# Substitutions in a minibinder against a YDG domain-containing protein

Our target was a YDG domain-containing protein from Agaricales: MTMEQMRKRFSQDTDLYNPRLMGSDPRFGDIPGVRVGATFETRADCAAKGIHKALVAGISGSATEGARSICVSSAYEDDKDEGDTITYTGTGGKRDSFSGDGPQVSDQTFEHRDNAALKRSCETGKPVRVVRGPNPQSKYASVSGYRYDGLYIVKKAYMSKGKRGLDVCRYELQRVPGQPAIPVKRGWDGA

We started from this 63-residue minibinder: SLEEQKENLNDRMALFMAKTRREFREEMKKKGASPELKKEYIDQAKLALELYEELLKEIEEAN

Predicted starting complex, target first:
Amino acid sequence: MTMEQMRKRFSQDTDLYNPRLMGSDPRFGDIPGVRVGATFETRADCAAKGIHKALVAGISGSATEGARSICVSSAYEDDKDEGDTITYTGTGGKRDSFSGDGPQVSDQTFEHRDNAALKRSCETGKPVRVVRGPNPQSKYASVSGYRYDGLYIVKKAYMSKGKRGLDVCRYELQRVPGQPAIPVKRGWDGA
Amino acid sequence: SLEEQKENLNDRMALFMAKTRREFREEMKKKGASPELKKEYIDQAKLALELYEELLKEIEEAN
Repeated sequence: MTMEQMRKRFSQDTDLYNPRLMGSDPRFGDIPGVRVGATFETRADCAAKGIHKALVAGISGSATEGARSICVSSAYEDDKDEGDTITYTGTGGKRDSFSGDGPQVSDQTFEHRDNAALKRSCETGKPVRVVRGPNPQSKYASVSGYRYDGLYIVKKAYMSKGKRGLDVCRYELQRVPGQPAIPVKRGWDGA
Repeated sequence: SLEEQKENLNDRMALFMAKTRREFREEMKKKGASPELKKEYIDQAKLALELYEELLKEIEEAN
């Protein structure tokens, strides 16, 4: 199948299709029908279920209302995942802004819409859904695909220096108490 | 608005890819989950993400 064929099929299937016409509300908190610990094969599956609507971006939300979810993966070398606490790095400052691959080449700022959204979450205290993707460096990561690990609160948002000396947006997240335990890859030796 | 256009595209692409995956799962149920059918799904999923990237660029360039 060519890109031209895929574009035609996408247009035919979706130009008149709008199941969320005018009535789709943004959601903070758990998504009805998606349990903590639920797994998804792909980012598109996460988006279709509403658990993390961005197909690629790690932060999903709006600058005015805050982030509704984040995806924790190995995209940034400065992230720390300690399970109930996460040090999360914002987005931007990479040459390929779509994929986010490669080293940081410029400063991140809170002026970036997605970074502002997560900063806003710190200000409001509203919960942020956390989805964990694959990450060989984390014992809490999903082995393959994606796992919904519940609600976290953004406790701090600040500018910091990354490993390359450039500014990064940094966020300290704390898991809301009373949720099912996060699986640990204790028997895993691939990290 | 630019934000609304991006959100609309994201929602449409998510539903399209989820529908495509569901159709392949149904076909795998009927015919068995052959390596060829699994590869066809993976190739189409990658192509759909590439299309998403192209359409995002078009939206950004139009604004």

The site combined a greasy stretch of target helix, around Met3, Met6 and Phe10, with loops carrying Leu55, Val56 and Phe98. Charged target residues, including Arg7, Arg9, Glu41, Lys53 and Arg113, bordered it. The binder met this surface with two helices.

Every structure you will hear about was computed, and every effect on binding came from a model's assessment of the interface, with nothing measured. In each round, substitutions were made in the best design so far, which I'll call the parent sequence.

## Round 1: p.Ala14Arg and p.Leu55Lys

When p.Ala14Arg and p.Leu55Lys were introduced, predicted binding declined sharply, and the binder could not be placed reliably. Its Ala14 had grazed the target's Ala44, Ala47, Ala48 and Leu55, while its own Leu55 rested on target Phe10. Both substitutions put long, charged side chains against nonpolar surface, so either could have been responsible.

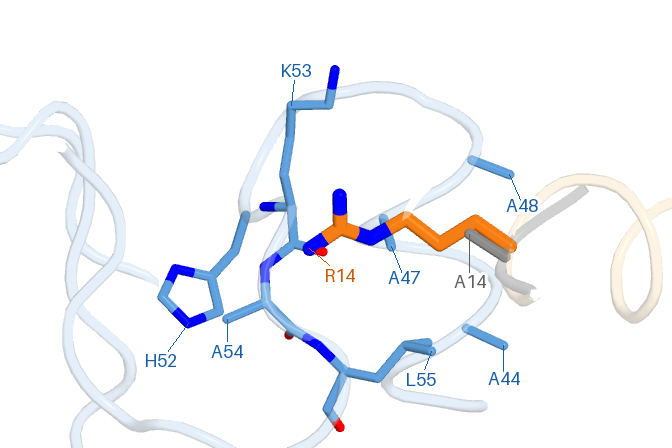
Here p.Ala14Arg is laid onto the earlier pose near target Ala44, Ala47 and Leu55, with the old side chain gray, the new one orange and target residues blue. Throughout, dashed lines are the polar contacts of just the one model drawn; the discussion ignores those that don't recur across predictions.

## Round 2: p.Arg12Lys and p.Leu51Met

Modeling suggested that, with p.Arg12Lys and p.Leu51Met, the binder lost much of its affinity. No dependable pose emerged. Binder Arg12 had touched target Phe10, hydrogen-bonded to Thr14 and paired with Asp15; binder Leu51 had nestled among target Met3, Met6, Arg7 and Phe10. Lysine keeps the charge and methionine the greasiness, so shape or hydrogen bonding may have mattered.

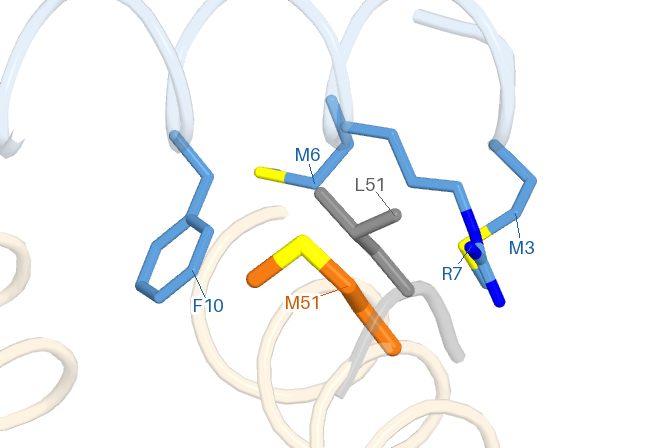
This is p.Leu51Met beside target Met3, Met6, Arg7 and Phe10.

## Round 3: p.Glu23Phe and p.Leu49Pro

For p.Glu23Phe with p.Leu49Pro, the prediction was strongly unfavorable, with no trustworthy arrangement of the complex. Phenylalanine could not replace the salt bridge from binder Glu23 to target Arg9. Binder Leu49 had only brushed target Phe98, but proline lacks the backbone hydrogen a helix needs and may have distorted the second helix.

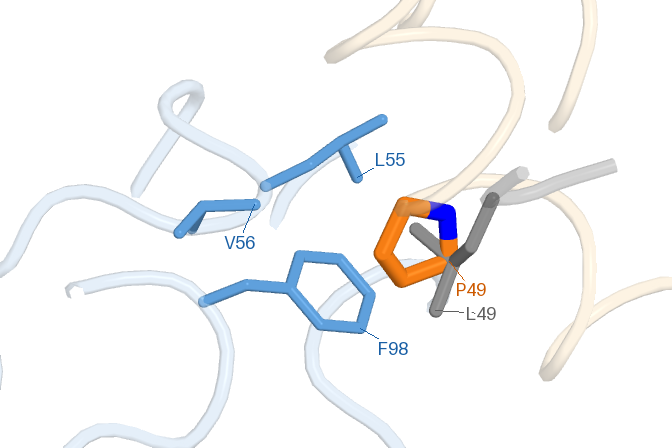
We see p.Leu49Pro near target Leu55, Val56 and Phe98.

## Round 4: p.Asn10Asp and p.Arg12Gln

The variant with p.Asn10Asp and p.Arg12Gln was expected to bind far less tightly than the parent sequence, and its position was uncertain. Binder Asn10 had hydrogen-bonded to the backbone of target Lys53 and Leu55. Aspartate has almost the same shape but cannot donate such bonds, and glutamine lacks the charge that paired binder Arg12 with target Asp15. Either loss might explain the result.

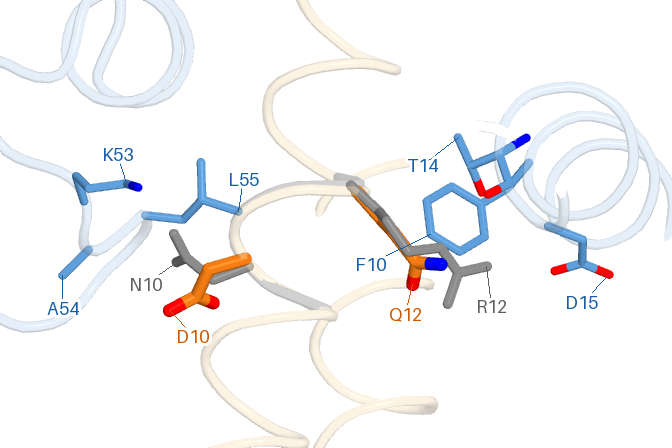
Laid onto the earlier pose, p.Asn10Asp and p.Arg12Gln appear with target Thr14, Asp15, Lys53 and Leu55.

## Round 5: p.Arg25Lys and p.Ala48Leu

Compared with the parent sequence, the binder carrying p.Arg25Lys and p.Ala48Leu showed a gain in predicted affinity. Its Lys25 kept the salt bridge to target Glu41, and its Leu48 settled against target Met6, which alanine had hardly reached. Elsewhere, binder Leu49 closed on target Phe98, and binder Arg21 gained contact with target Thr42 while losing its bridge to Asp45. Fuller nonpolar packing plausibly helped, though neither substitution was tried alone. Both were carried forward.

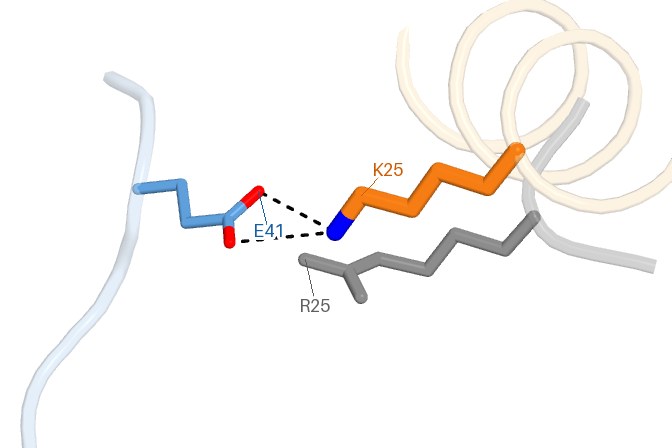
This view shows p.Arg25Lys with target Glu41.

## Round 6: p.Arg12Glu and p.Leu49Glu

Next came p.Arg12Glu and p.Leu49Glu; relative to the new parent sequence, modeled binding deteriorated badly, leaving no credible pose. The first put a negative charge where binder Arg12 had paired with target Asp15. The second put one where binder Leu49 had lain against target Phe98. Repulsion and the cost of burying a charge were both reasonable suspects.

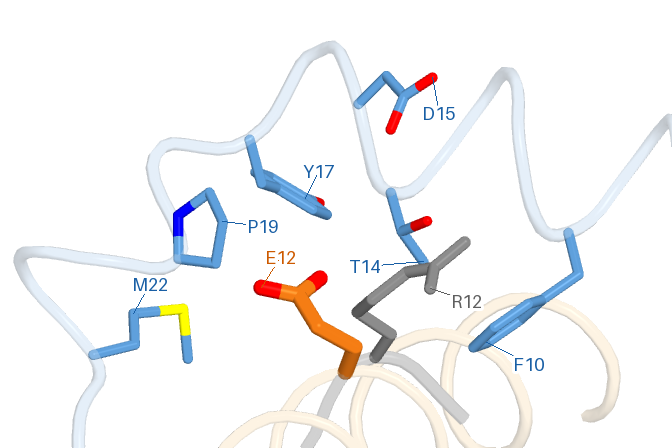
Here is p.Arg12Glu among target Phe10, Thr14, Asp15 and Tyr17.

## Round 7: p.Glu3Arg and p.Leu55Ala

When p.Glu3Arg and p.Leu55Ala went in, computed binding fell steeply, and the model could not settle on a placement. Binder Glu3 had formed a salt bridge with target Arg113, so the reversal presumably turned attraction into repulsion. Alanine at binder position 55 was probably also too short to cover target Phe10.

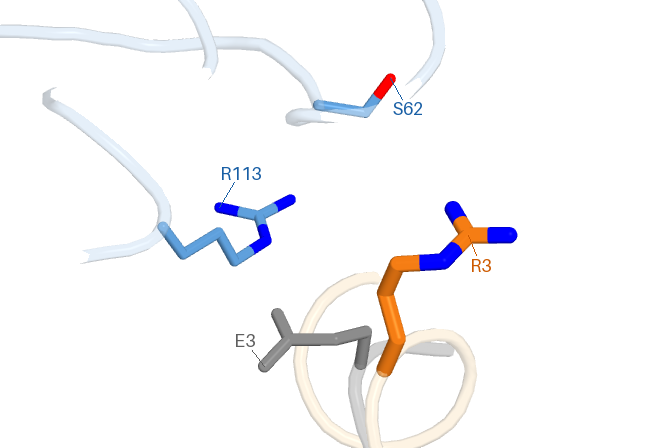
We see p.Glu3Arg with target Ser62 and Arg113.

## Round 8: p.Arg12Val and p.Ala14Trp

Modeling suggested that p.Arg12Val with p.Ala14Trp cost the binder a great deal of affinity, and it gave no reliable complex. Valine could not supply binder Arg12's polar links to target Thr14 and Asp15. Binder Ala14 by now fitted against target Ala47 and Leu55, where tryptophan, like arginine earlier, may simply have been too large.

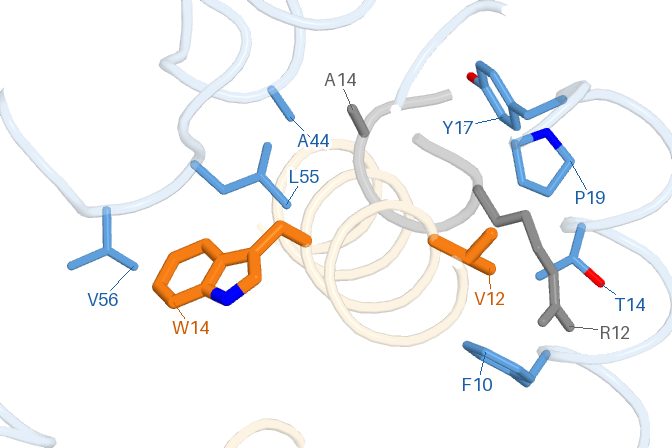
This shows p.Arg12Val and p.Ala14Trp near target Phe10, Thr14, Ala44 and Leu55.

## Round 9: p.Phe16Val and p.Glu50Lys

For p.Phe16Val with p.Glu50Lys, the prediction was unfavorable. The ring of binder Phe16 had spanned target Met6, Arg9, Phe10, Asp13 and Thr14, whereas valine reached only Phe10. Binder Lys50 leaned more firmly on target Met3 than glutamate had, and binder Glu54 picked up a salt bridge to target Arg7. Those gains apparently could not make up for the missing ring.

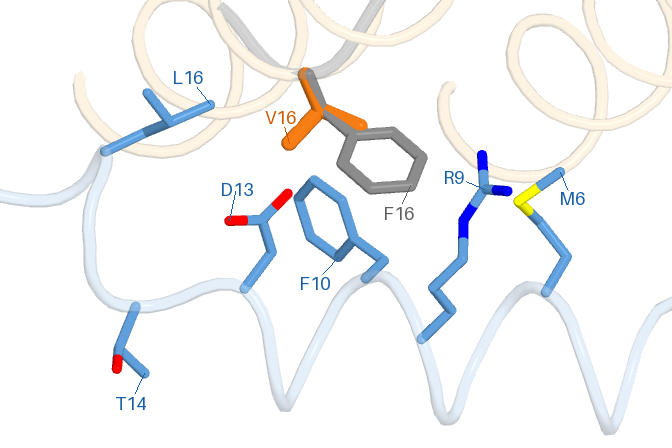
Here p.Phe16Val faces target Met6, Arg9, Phe10 and Asp13.

## Round 10: p.Leu49Ile and p.Glu58Gln

The variant with p.Leu49Ile and p.Glu58Gln was expected to bind much more weakly than the parent sequence, and it lacked a convincing pose. Binder Leu49 had contacted target Phe98, and binder Glu58 had paired with target Arg7. Isoleucine branches closer to the backbone and glutamine removes the charge, but the contacts did not readily explain so large a drop.

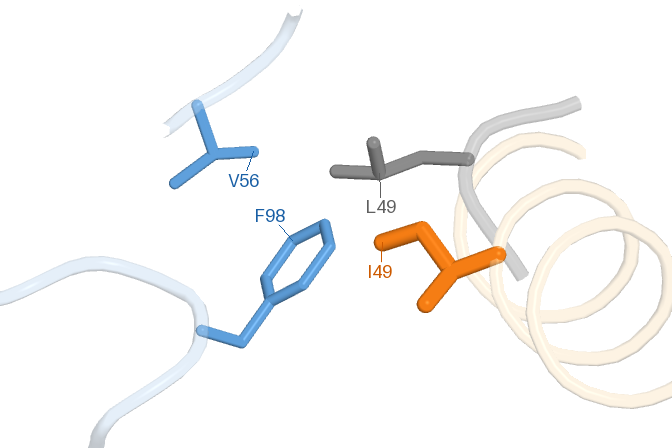
This is p.Leu49Ile beside target Val56 and Phe98.

## Round 11: p.Leu49Met and p.Glu54Gln

Against the parent sequence, the binder carrying p.Leu49Met and p.Glu54Gln gained predicted affinity. Its Met49 kept the contact with target Phe98, and a flexible, sulfur-bearing chain may suit that ring. Binder Gln54 only skimmed target Met3 and Arg7, where glutamate had pressed against Met3. The contacts offered no clear reason for the gain. Both substitutions joined the parent sequence.

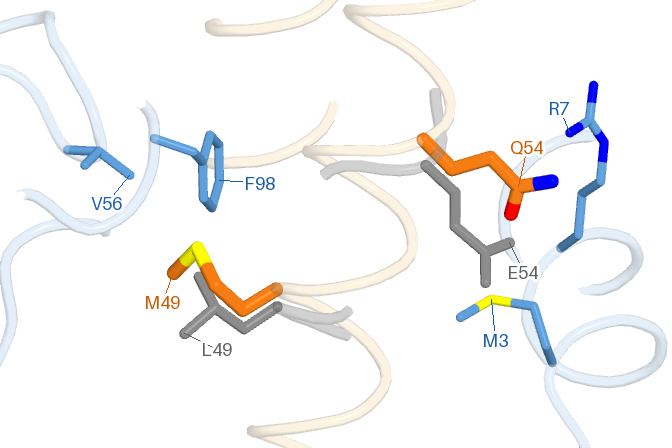
We see p.Leu49Met and p.Glu54Gln with target Met3, Arg7, Val56 and Phe98.

## Round 12: p.Gln54Met and p.Leu55Val

Then came p.Gln54Met and p.Leu55Val, and modeled binding deteriorated. Binder Met54 made contact with target Met3, but binder Val55 let go of target Phe10 and merely grazed Arg7. The first helix also shifted its contacts, gaining target Tyr17 and losing Leu16. Together with the lysine and alanine variants, this hinted that binder position 55 needed leucine's nonpolar reach.

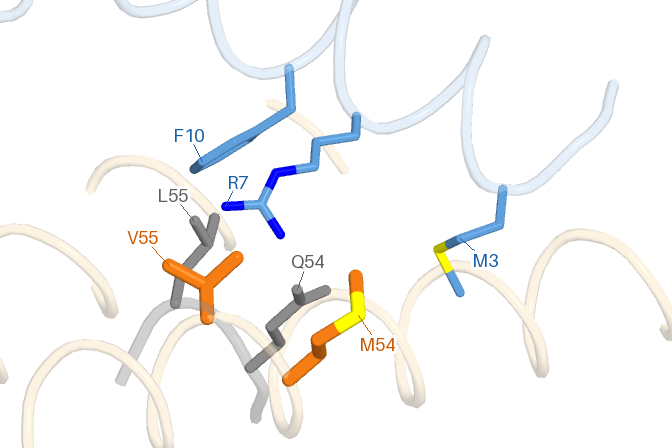
This view shows p.Gln54Met and p.Leu55Val near target Met3, Arg7 and Phe10.

## Round 13: p.Asn10Tyr and p.Glu53Met

When p.Asn10Tyr and p.Glu53Met were introduced, predicted binding dropped heavily, and the binder's placement became unreliable. Binder Glu53 had touched target Phe98 while sitting near the like-charged Asp96, so methionine might have relieved some repulsion. Tyrosine, however, probably could not reproduce binder Asn10's close hydrogen bonds to the backbone of target Lys53 and Leu55.

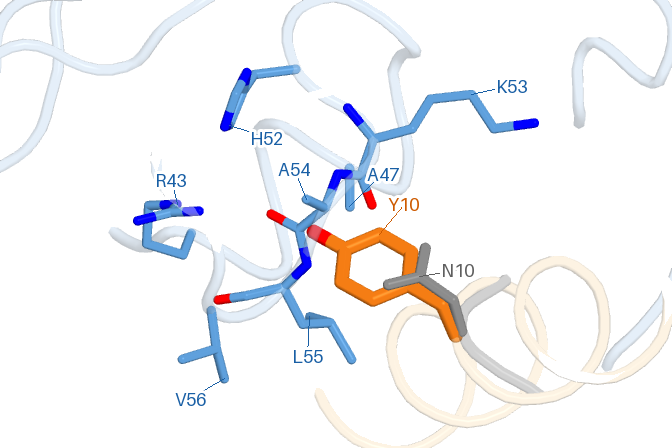
Laid onto the earlier pose, p.Asn10Tyr appears with target Lys53, Ala54 and Leu55.

## Round 14: p.Leu15Phe and p.Met17Ala

Modeling suggested a large loss of affinity with p.Leu15Phe and p.Met17Ala. Binder Leu15 had touched target Leu16, Tyr17 and Met22, and phenylalanine kept only Met22. Binder Met17 had covered target Ala44 and Leu55, whereas alanine scarcely reached Ala44 and Ala48. Binder Arg12 gained a hydrogen bond to target Thr14, but binder Glu3 lost its bridge to target Arg113. Thinner packing along the first helix was a likely cause.

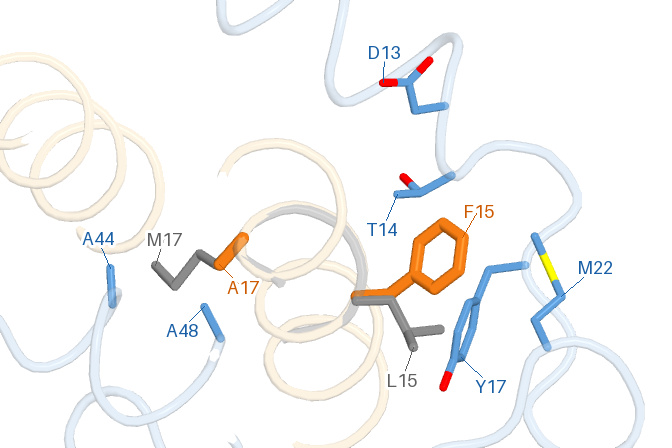
With the old binder laid onto the new pose, p.Leu15Phe and p.Met17Ala appear near target Tyr17, Met22, Ala44 and Ala48.

## Round 15: p.Gln44Ile and p.Ala45Gly

For p.Gln44Ile with p.Ala45Gly, the prediction was favorable. Binder Ile44 actually touched target Met6 less than glutamine had, and neither residue at binder position 45 held a steady contact. Elsewhere, binder Thr20 came to rest on target Met6, and binder Tyr41 hydrogen-bonded to target Glu41, while binder Arg21 stopped packing against that glutamate. The benefit may therefore have come indirectly, through a small repositioning. Both substitutions were kept.

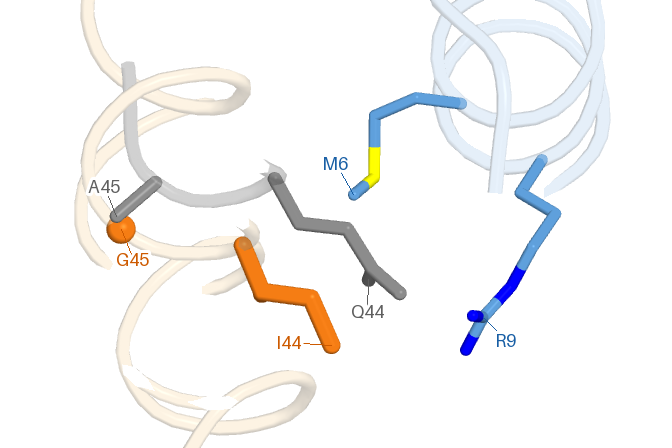
Here are p.Gln44Ile and p.Ala45Gly with target Met6 and Arg9.

## Round 16: p.Met17Ile and p.Glu53Arg

The variant with p.Met17Ile and p.Glu53Arg was expected to bind less tightly than the parent sequence. Binder Ile17 still met target Ala44 and Leu55, and binder Arg53 kept target Phe98 while removing the like-charge pairing with Asp96. Those local contacts did not explain the decline. Farther off, binder Asp11 traded target Met22 and Gly23 for Tyr17, and binder Arg12 traded target Leu16 for Thr14.

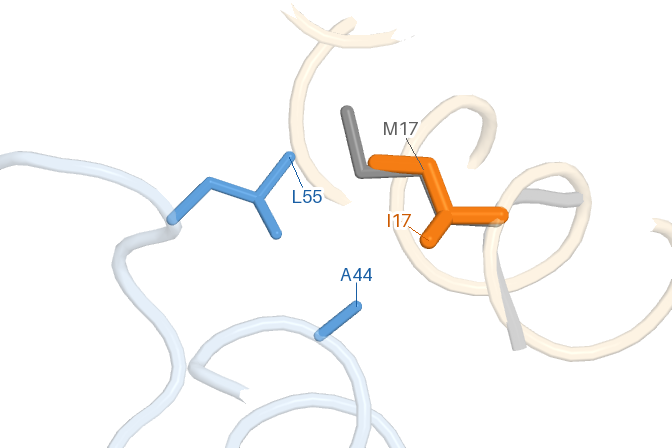
This is p.Met17Ile against target Ala44 and Leu55.

## Round 17: p.Arg21Leu and p.Tyr52Trp

Compared with the parent sequence, the binder carrying p.Arg21Leu and p.Tyr52Trp showed a severe loss of predicted affinity, with no well-defined pose. Its Arg21 had paired with target Glu41 and touched Thr42, and leucine could not keep that salt bridge. Its Tyr52 had fitted among target Leu55, Val56 and Phe98, where tryptophan's larger ring may have been crowded.

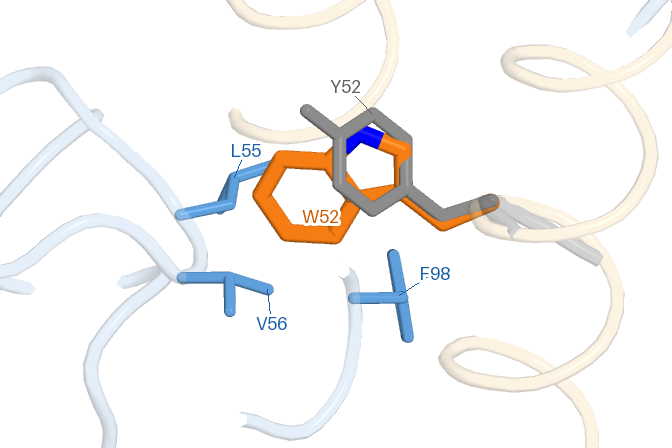
Laid onto the earlier pose, p.Tyr52Trp appears with target Leu55, Val56 and Phe98.

## Round 18: p.Asn8Leu and p.Arg12Ile

With p.Asn8Leu and p.Arg12Ile, modeled binding deteriorated greatly, and the complex could not be placed with confidence. Binder Asn8 had hardly touched target Met22, while binder Arg12 now lay along target Phe10 and Leu16. Even against those nonpolar neighbors, arginine's length may have mattered. Every replacement of it had fared badly, though always alongside another substitution.

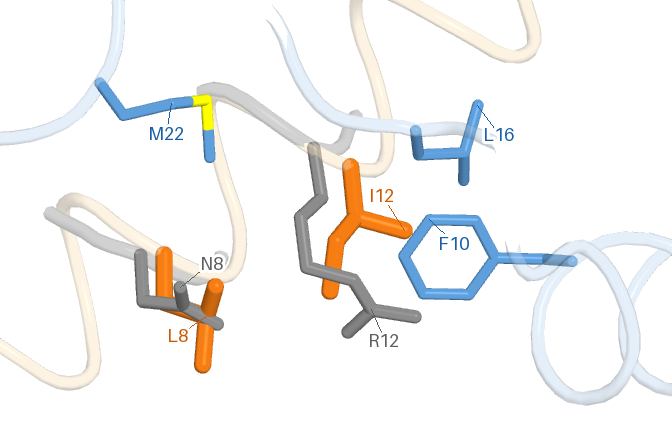
Laid onto the earlier pose, p.Asn8Leu and p.Arg12Ile appear with target Phe10, Leu16 and Met22.

## The resulting design and what this target wants

The best design overall came from round 15: SLEEQKENLNDRMALFMAKTRREFKEEMKKKGASPELKKEYIDIGKLLMELYEQLLKEIEEAN

It carried p.Arg25Lys, p.Gln44Ile, p.Ala45Gly, p.Ala48Leu, p.Leu49Met and p.Glu54Gln. Its predicted binding was far better than the starting design's, and its interface was modeled with confidence.

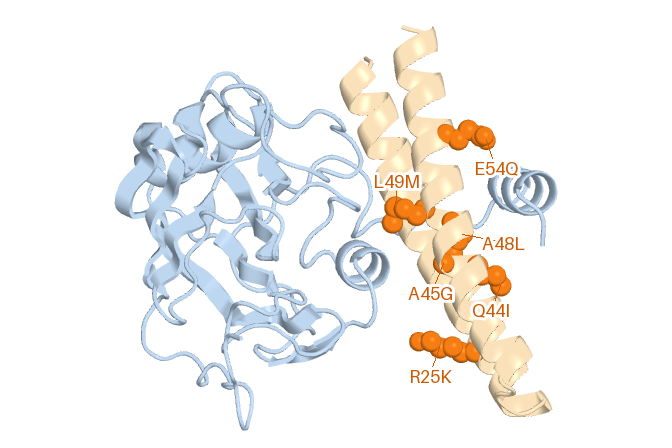
The whole final complex shows the target in pale blue, the binder in pale orange and the side chains that differ from the start as orange spheres.

So what did the predictions favor? Substitutions always came in pairs, so each preference remains an inference. Above all, the predictions favored nonpolar cover for the target's Met3, Met6 and Phe10, supplied by the binder's aromatic Phe16 and its leucines at 47, 48, 51 and 55. Over the target's Leu55, Val56 and Phe98, they favored binder Tyr52, with flexible methionines at 17 and 49 and a small alanine at 14. Binder Leu15 suited the loop around target Tyr17.

Among the binder's polar residues, they favored Asn10 for hydrogen bonds to the target backbone, and a long arginine at 12. Acidic residues at binder positions 3, 23 and 58 matched target Arg113, Arg9 and Arg7, while basic ones at 21 and 25 matched target Glu41.

The things to avoid, by these predictions, were shrinking the nonpolar anchors, crowding binder positions 10, 14 or 52, putting proline in a helix, setting charges against greasy surface, and removing or reversing the charges that paired with the target.